The starting design is a 90-residue minibinder modelled against a DUF2007 domain-containing protein from Brevibacillus.

Target: MAAIIALFRDEQEAQQVIRQLVLESAIQSITFLHGHDHHAMPGHPDSSISDALHRQGFAAEQCASCMQALGDGRAAVLLECDDAADMLVALHSYGVRNYHMA

Starting design: MSVKEEVKEKAEEFLKNIGEKEFSPAERIDAFVTLVFFIILALNEDKDEITLSKSTIRTIRSMAEEIKRVPPEEVKKFLKELFEDYFKNQ

Predicted complex (target, then binder):
Amino acid sequence: MAAIIALFRDEQEAQQVIRQLVLESAIQSITFLHGHDHHAMPGHPDSSISDALHRQGFAAEQCASCMQALGDGRAAVLLECDDAADMLVALHSYGVRNYHMA
Amino acid sequence: MSVKEEVKEKAEEFLKNIGEKEFSPAERIDAFVTLVFFIILALNEDKDEITLSKSTIRTIRSMAEEIKRVPPEEVKKFLKELFEDYFKNQ
Repeated sequence: MAAIIALFRDEQEAQQVIRQLVLESAIQSITFLHGHDHHAMPGHPDSSISDALHRQGFAAEQCASCMQALGDGRAAVLLECDDAADMLVALHSYGVRNYHMA
Repeated sequence: MSVKEEVKEKAEEFLKNIGEKEFSPAERIDAFVTLVFFIILALNEDKDEITLSKSTIRTIRSMAEEIKRVPPEEVKKFLKELFEDYFKNQ
């Protein structure tokens, strides 16, 4: 099982790409990561995403990069897959170049 | 009107609109996956993380294969039934 964080310009781009990827056989799980403050939630529970990414095996700088992208209003999607190489080929075929591997 | 009922109403309106067009097999699949994503993401918009599990992904793929085989006029009915069943079981 491999984990990849894909970073997108915005939620619309992320959904467009992920709709195509959902048909790929290598994908085991897709998690849309939302910025906490963008939900108008009181209390600001933002650290839970960073902690979850760290538990998935992402390095501290990778987690920070993802959190910064979310804070900038960009979109991030966590992909869990059986074969990282097949997933990266699929991401590249849709023009996705901004990602982190665990 | 609740957020859930508003999402259902808008999804039904969307299904009616796409039912007025003749669909290629690729367009049927895209409409189905778009509707499923719309429902799941809208119903969970208040969450920090929204996960499509392996089981959910497998179900989406299976239904996409079935939609390729049905006549165009039945695609609207199939999508409407899927939407209504999903909201009934929430």

The binder's strand pairs backbone to backbone with the target strand around I30 and F32. Its second helix lies against the target helix carrying R19 and V22, with binder F37 between that helix and the target strand. Its third helix reaches the target's V22 to I30 stretch.

All structures and binding effects here are computed, and none is measured. Each candidate makes replacements in the binder and is compared with the reference, the best design so far.

## Candidate 1

How would I50->Q change the binder's engagement with the target?

Prediction: It weakens engagement greatly. This strand position keeps its backbone hydrogen bond to target F32, but binder L41 loses target F32 and binder E49 loses target L33. Branched, nonpolar isoleucine may support the strand better than flexible glutamine.

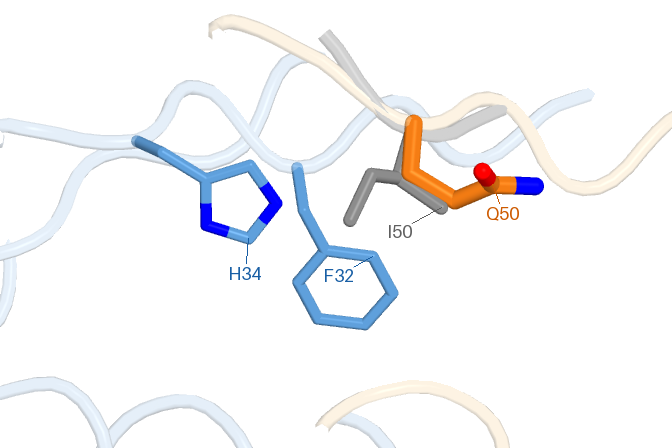
I50->Q beside target F32 and H34, with the old side chain gray, the new one orange and target residues blue. Only one of the repeated predictions is pictured each time, with dashes for its possible hydrogen bonds; the text follows the consensus of the predictions, so the two can differ.

## Candidate 2

Is binding preserved, improved, or reduced following E65->R?

Prediction: Preserved. Neither side chain makes steady target contact from this third-helix position, which probably explains why reversing the charge matters little. The reference stays.

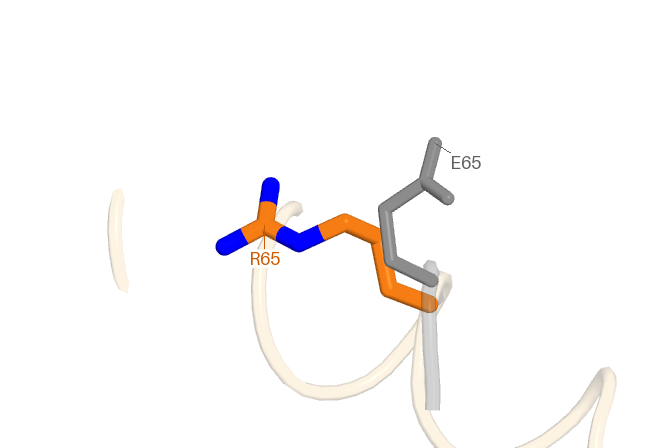
E65->R, with no target residue near enough to draw.

## Candidate 3

Should we expect V33->T with R61->F to boost binding?

Prediction: No, expect a steep decline. In the reference, second-helix V33 rests against target R19, and third-helix R61 hydrogen-bonds to the backbone of target V22 and E24. Phenylalanine cannot supply those bonds, but the candidate has no reliable modelled placement, and either replacement could be responsible.

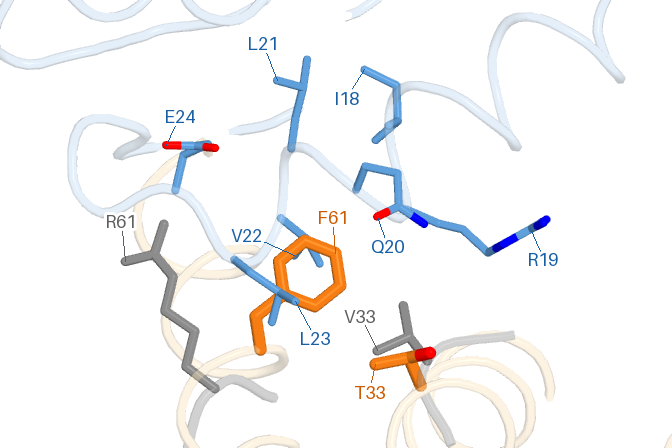
R61->F and V33->T laid onto the earlier pose, beside target I18 through E24.

## Candidate 4

Would E45->G with I50->R hurt how the binder sticks?

Prediction: Yes, badly. Loop residue E45 has no steady target contact in the reference, while I50 pairs with target F32. The new binding position is too uncertain to interpret, though another loss on replacing I50 casts suspicion on the arginine.

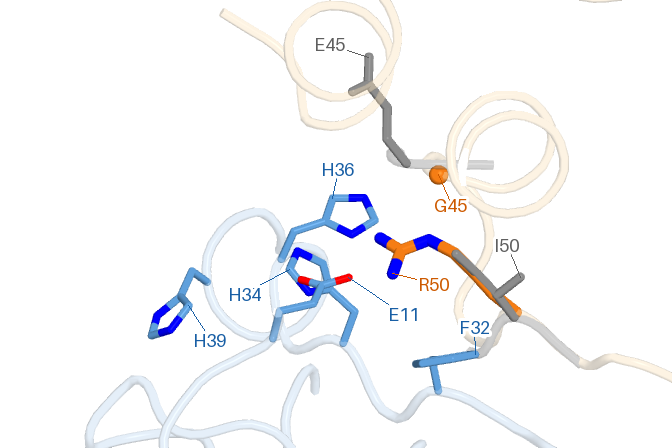
I50->R and E45->G near target F32, H34 and H36.

## Candidate 5

Is I50->L with R61->E neutral for binding?

Prediction: No, it is highly detrimental, and no dependable pose emerges. Leucine stays nonpolar but suits strands less well, while glutamate cannot donate arginine's hydrogen bonds to the target backbone. Either could matter.

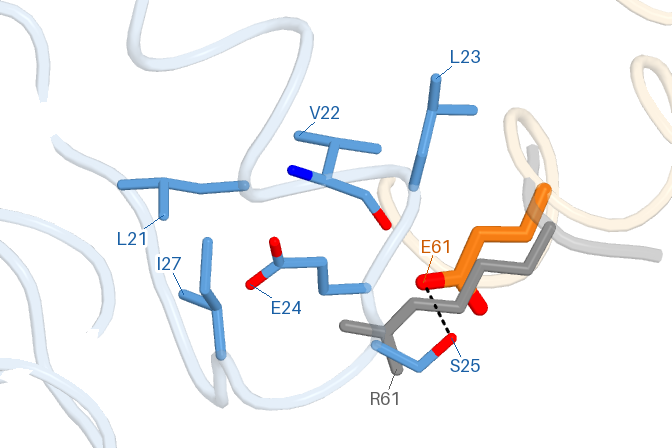
R61->E beside target V22 through S25.

## Candidate 6

Does D30->E gain or lose affinity relative to the reference?

Prediction: It gains affinity. This second-helix position keeps its salt bridge with target R19 and adds a hydrogen bond to target Q20. Glutamate's extra length apparently brings both within reach. This candidate becomes the reference.

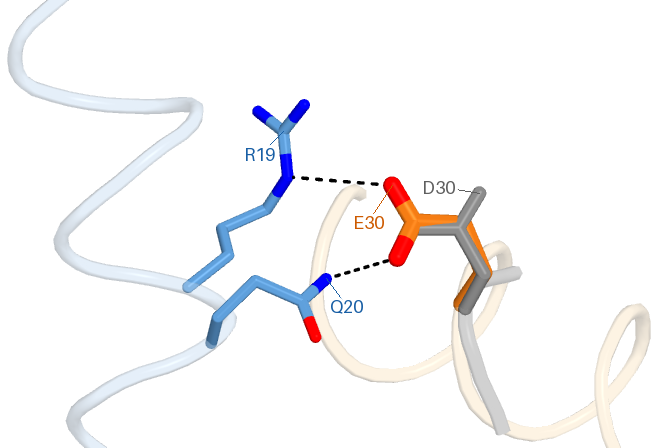
D30->E with target R19 and Q20.

## Candidate 7

How would T34->D with L52->V change engagement?

Prediction: It strengthens engagement. On the second helix, D34 turns threonine's hydrogen bond with target R19 into a salt bridge. On the strand, the smaller V52 keeps the backbone bond to target I30 but eases away from target F32. Binder F37 trades contact with target R19 for target I30.

The added charge pairing is a plausible cause, although neither replacement is tried alone. Both carry forward.

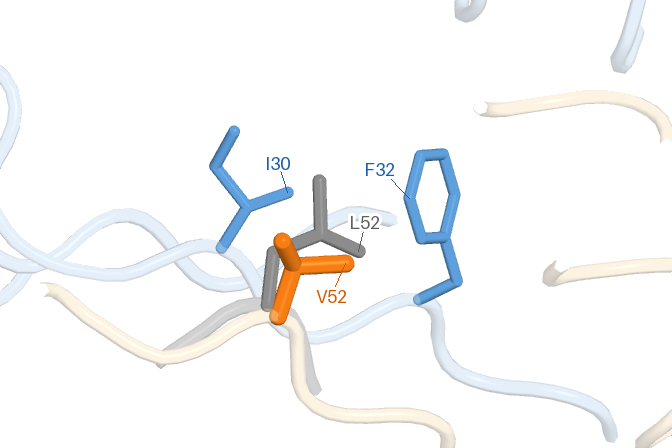
L52->V beside target I30 and F32.

## Candidate 8

Is binding preserved, improved, or reduced following A26->R with L41->Q?

Prediction: Improved. Both sit on the second helix. Where alanine makes no steady contact, R26 forms a salt bridge with target E24, hydrogen-bonds to target Q20 and leans on target L23. Q41 gives up leucine's contact with target Q15, touches target F32 and hydrogen-bonds to target H34.

Both add polar partners, so the credit cannot be divided. Both enter the reference.

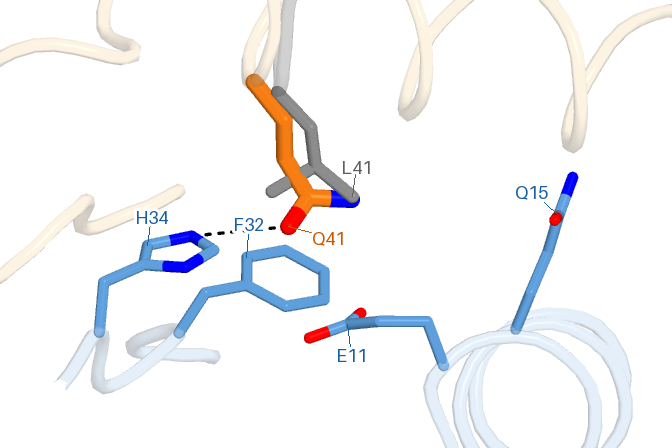
L41->Q among target E11, Q15, F32 and H34.

## Candidate 9

Should we expect D48->P to boost binding?

Prediction: No, expect little change. This loop position loses its hydrogen bond to target S48 but keeps its backbone bond to target H34 and its contact with target I49. The aspartate side chain seems dispensable, though the reference retains it.

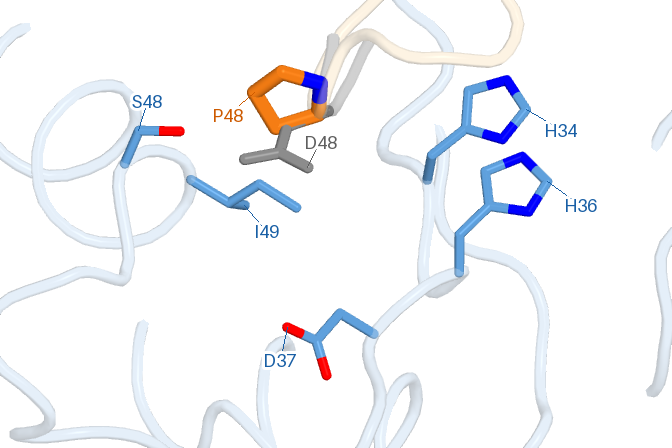
D48->P near target H34, S48 and I49.

## Candidate 10

Would E49->M with E65->R hurt binding?

Prediction: Yes, it hurts. Strand residue E49 only grazes the target, whereas methionine settles against target T31, L33, I49 and A52. R65 makes no steady contact. Elsewhere, binder R26 loses target L23, and binder E45 loses a backbone hydrogen bond it now makes to target H36.

Since E65->R alone is neutral in the starting design, methionine is the likelier cause, despite its added packing.

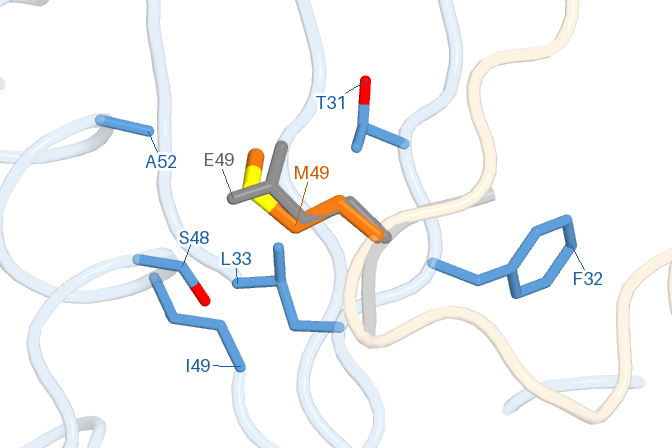
E49->M among target T31, L33, I49 and A52.

## Candidate 11

Is Q41->F with D48->P a neutral change?

Prediction: No, it is very detrimental. F41 lies against target E11, Q15 and F32 but cannot keep glutamine's hydrogen bond to target H34. P48 holds its backbone bond while losing target S48 and I49, and binder F37 loses target I30.

Proline alone is tolerated, which points to the bulky ring at 41, or to the combination.

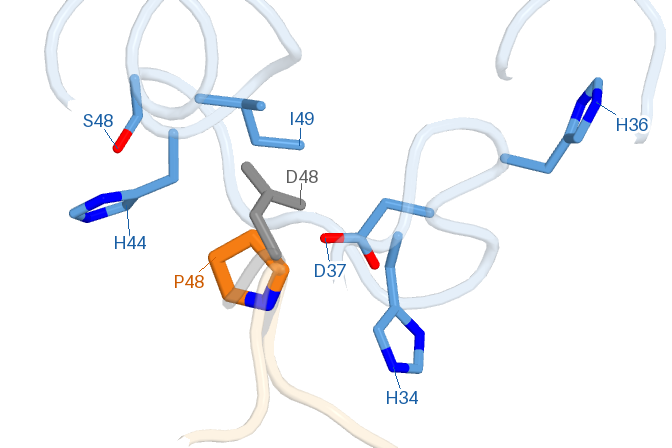
D48->P near target H34, H36, S48 and I49.

## Candidate 12

Does F37->W gain or lose affinity?

Prediction: It loses affinity. Tryptophan still meets target I18, V22 and F32 but loses target I30. Binder R26 also loses target L23, and binder R61 its bond to the backbone of target I27. The larger ring may fit this nonpolar pocket poorly and shift its neighbours.

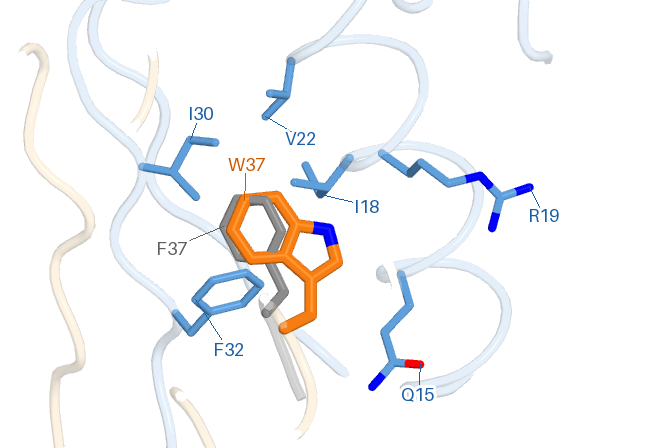
F37->W among target I18, V22, I30 and F32.

## Candidate 13

How would E45->H change engagement?

Prediction: It leaves engagement essentially unchanged. The loop's backbone hydrogen bond to target H36 fades to a glancing touch, suggesting that this bond contributes little. The reference stays.

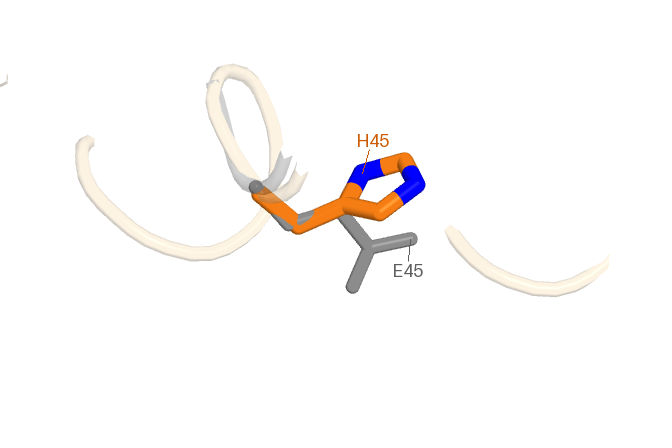
E45->H, with no target residue close enough to show.

## Candidate 14

Is binding preserved, improved, or reduced following F37->L with E49->K?

Prediction: Preserved. Of phenylalanine's pocket contacts, L37 keeps only target F32, while binder V33 picks up target V22. K49 goes beyond glutamate's light touch, hydrogen-bonding to target S48 and resting on target A52. Gains may offset losses, so neither replacement is shown to be neutral alone, and neither is kept.

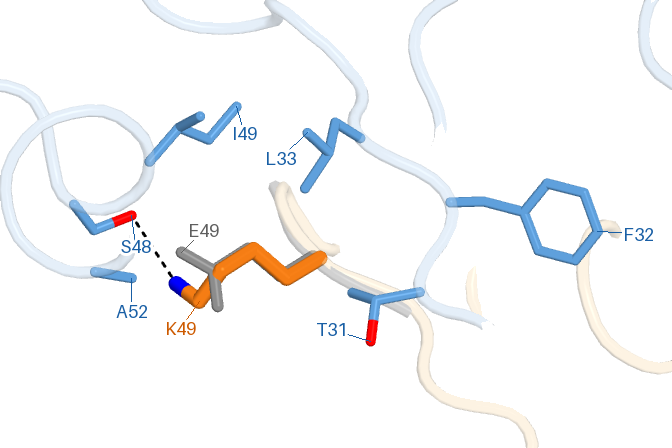
E49->K near target L33, S48 and A52.

## Candidate 15

Should we expect K47->H with I50->Q to boost binding?

Prediction: No, expect a large decline. Loop position 47 only brushes the target with either side chain. Q50 keeps the backbone bond to target F32 but loses the packing that I50 now has against target H34. Binder D48 and R61 also lose hydrogen bonds. The first candidate makes glutamine the main suspect.

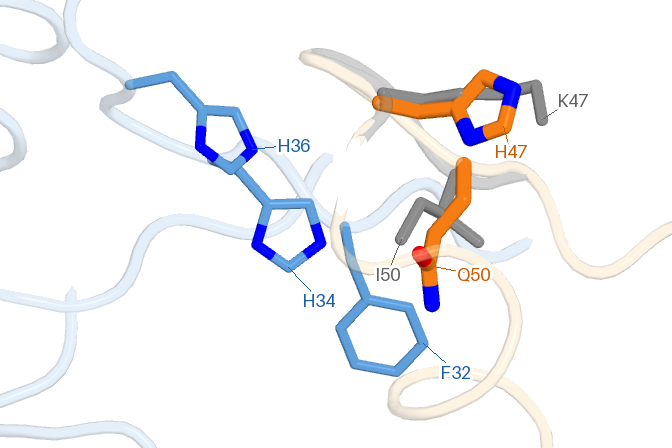
I50->Q and K47->H near target F32, H34 and H36.

## Candidate 16

Would I50->Q alone hurt binding in the current reference?

Prediction: Yes, though less than with K47->H, so that histidine may add to the damage. Q50 keeps its backbone bond and shifts its packing from target H34 to F32. Intact strand pairing seems insufficient without a suitable side chain.

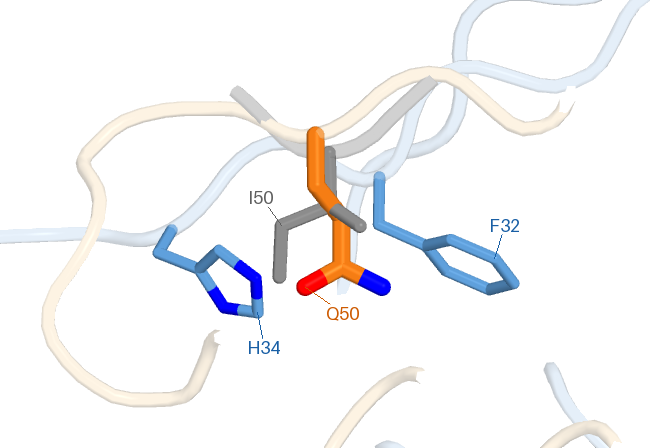
I50->Q beside target F32 and H34.

## Candidate 17

Is D34->A with E45->N neutral for binding?

Prediction: No, it is strongly detrimental. A34 still touches target R19 but cannot form the salt bridge, and binder E30 loses its packing on target R19 and its bond to target Q20. N45 loses the backbone bond to target H36. Because E45->H loses that bond harmlessly, the missing charge at 34 is the likelier cause.

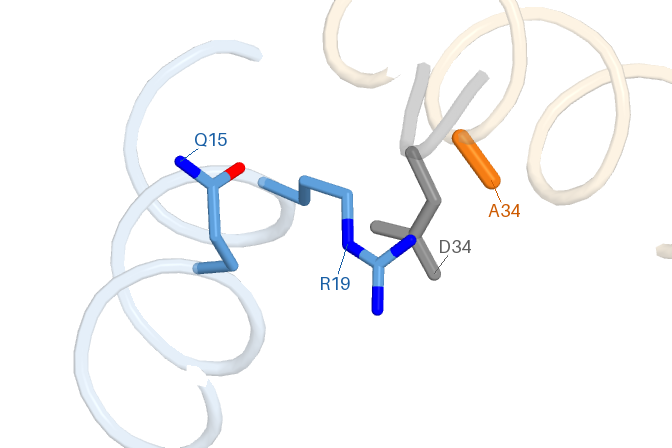
D34->A near target Q15 and R19.

## What the target wants

The best design is candidate 8, which carries A26->R, D30->E, T34->D, L41->Q and L52->V. It is predicted to bind far better than the start, with a confidently modelled interface.

Final design: MSVKEEVKEKAEEFLKNIGEKEFSPRERIEAFVDLVFFIIQALNEDKDEITVSKSTIRTIRSMAEEIKRVPPEEVKKFLKELFEDYFKNQ

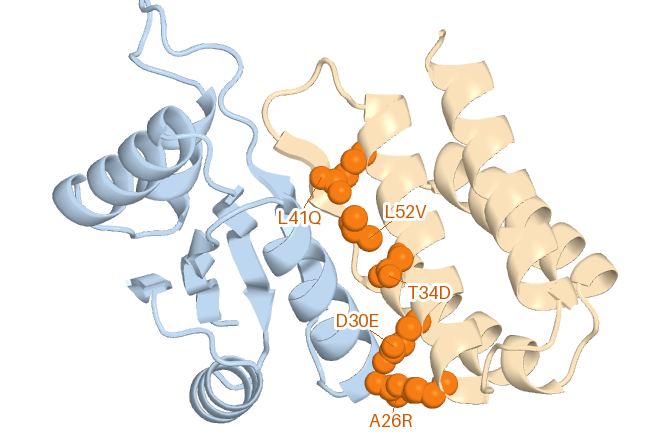
The final complex, with the target pale blue, the binder pale orange and side chains that differ from the start as orange spheres.

The predictions favor a second helix that complements the target's charges: acidic E30 and D34 against target R19, and basic R26 against target E24. They favor phenylalanine at binder 37, in the pocket of target I18, V22, I30 and F32, and a polar side chain such as Q41 beside target H34.

Along the target strand, they favor backbone pairing with branched, nonpolar residues at binder 50 and 52. Binder R61 appears worth keeping for its bonds to the target backbone, although it is never replaced alone. The support for R26, D34, Q41 and V52 likewise comes from paired replacements.

Binder positions 45, 48 and 65 tolerate the single replacements tried. The predictions argue against glutamine at 50 and tryptophan at 37 and, less directly, against phenylalanine at 41, methionine at 49 and removing the charge at 34.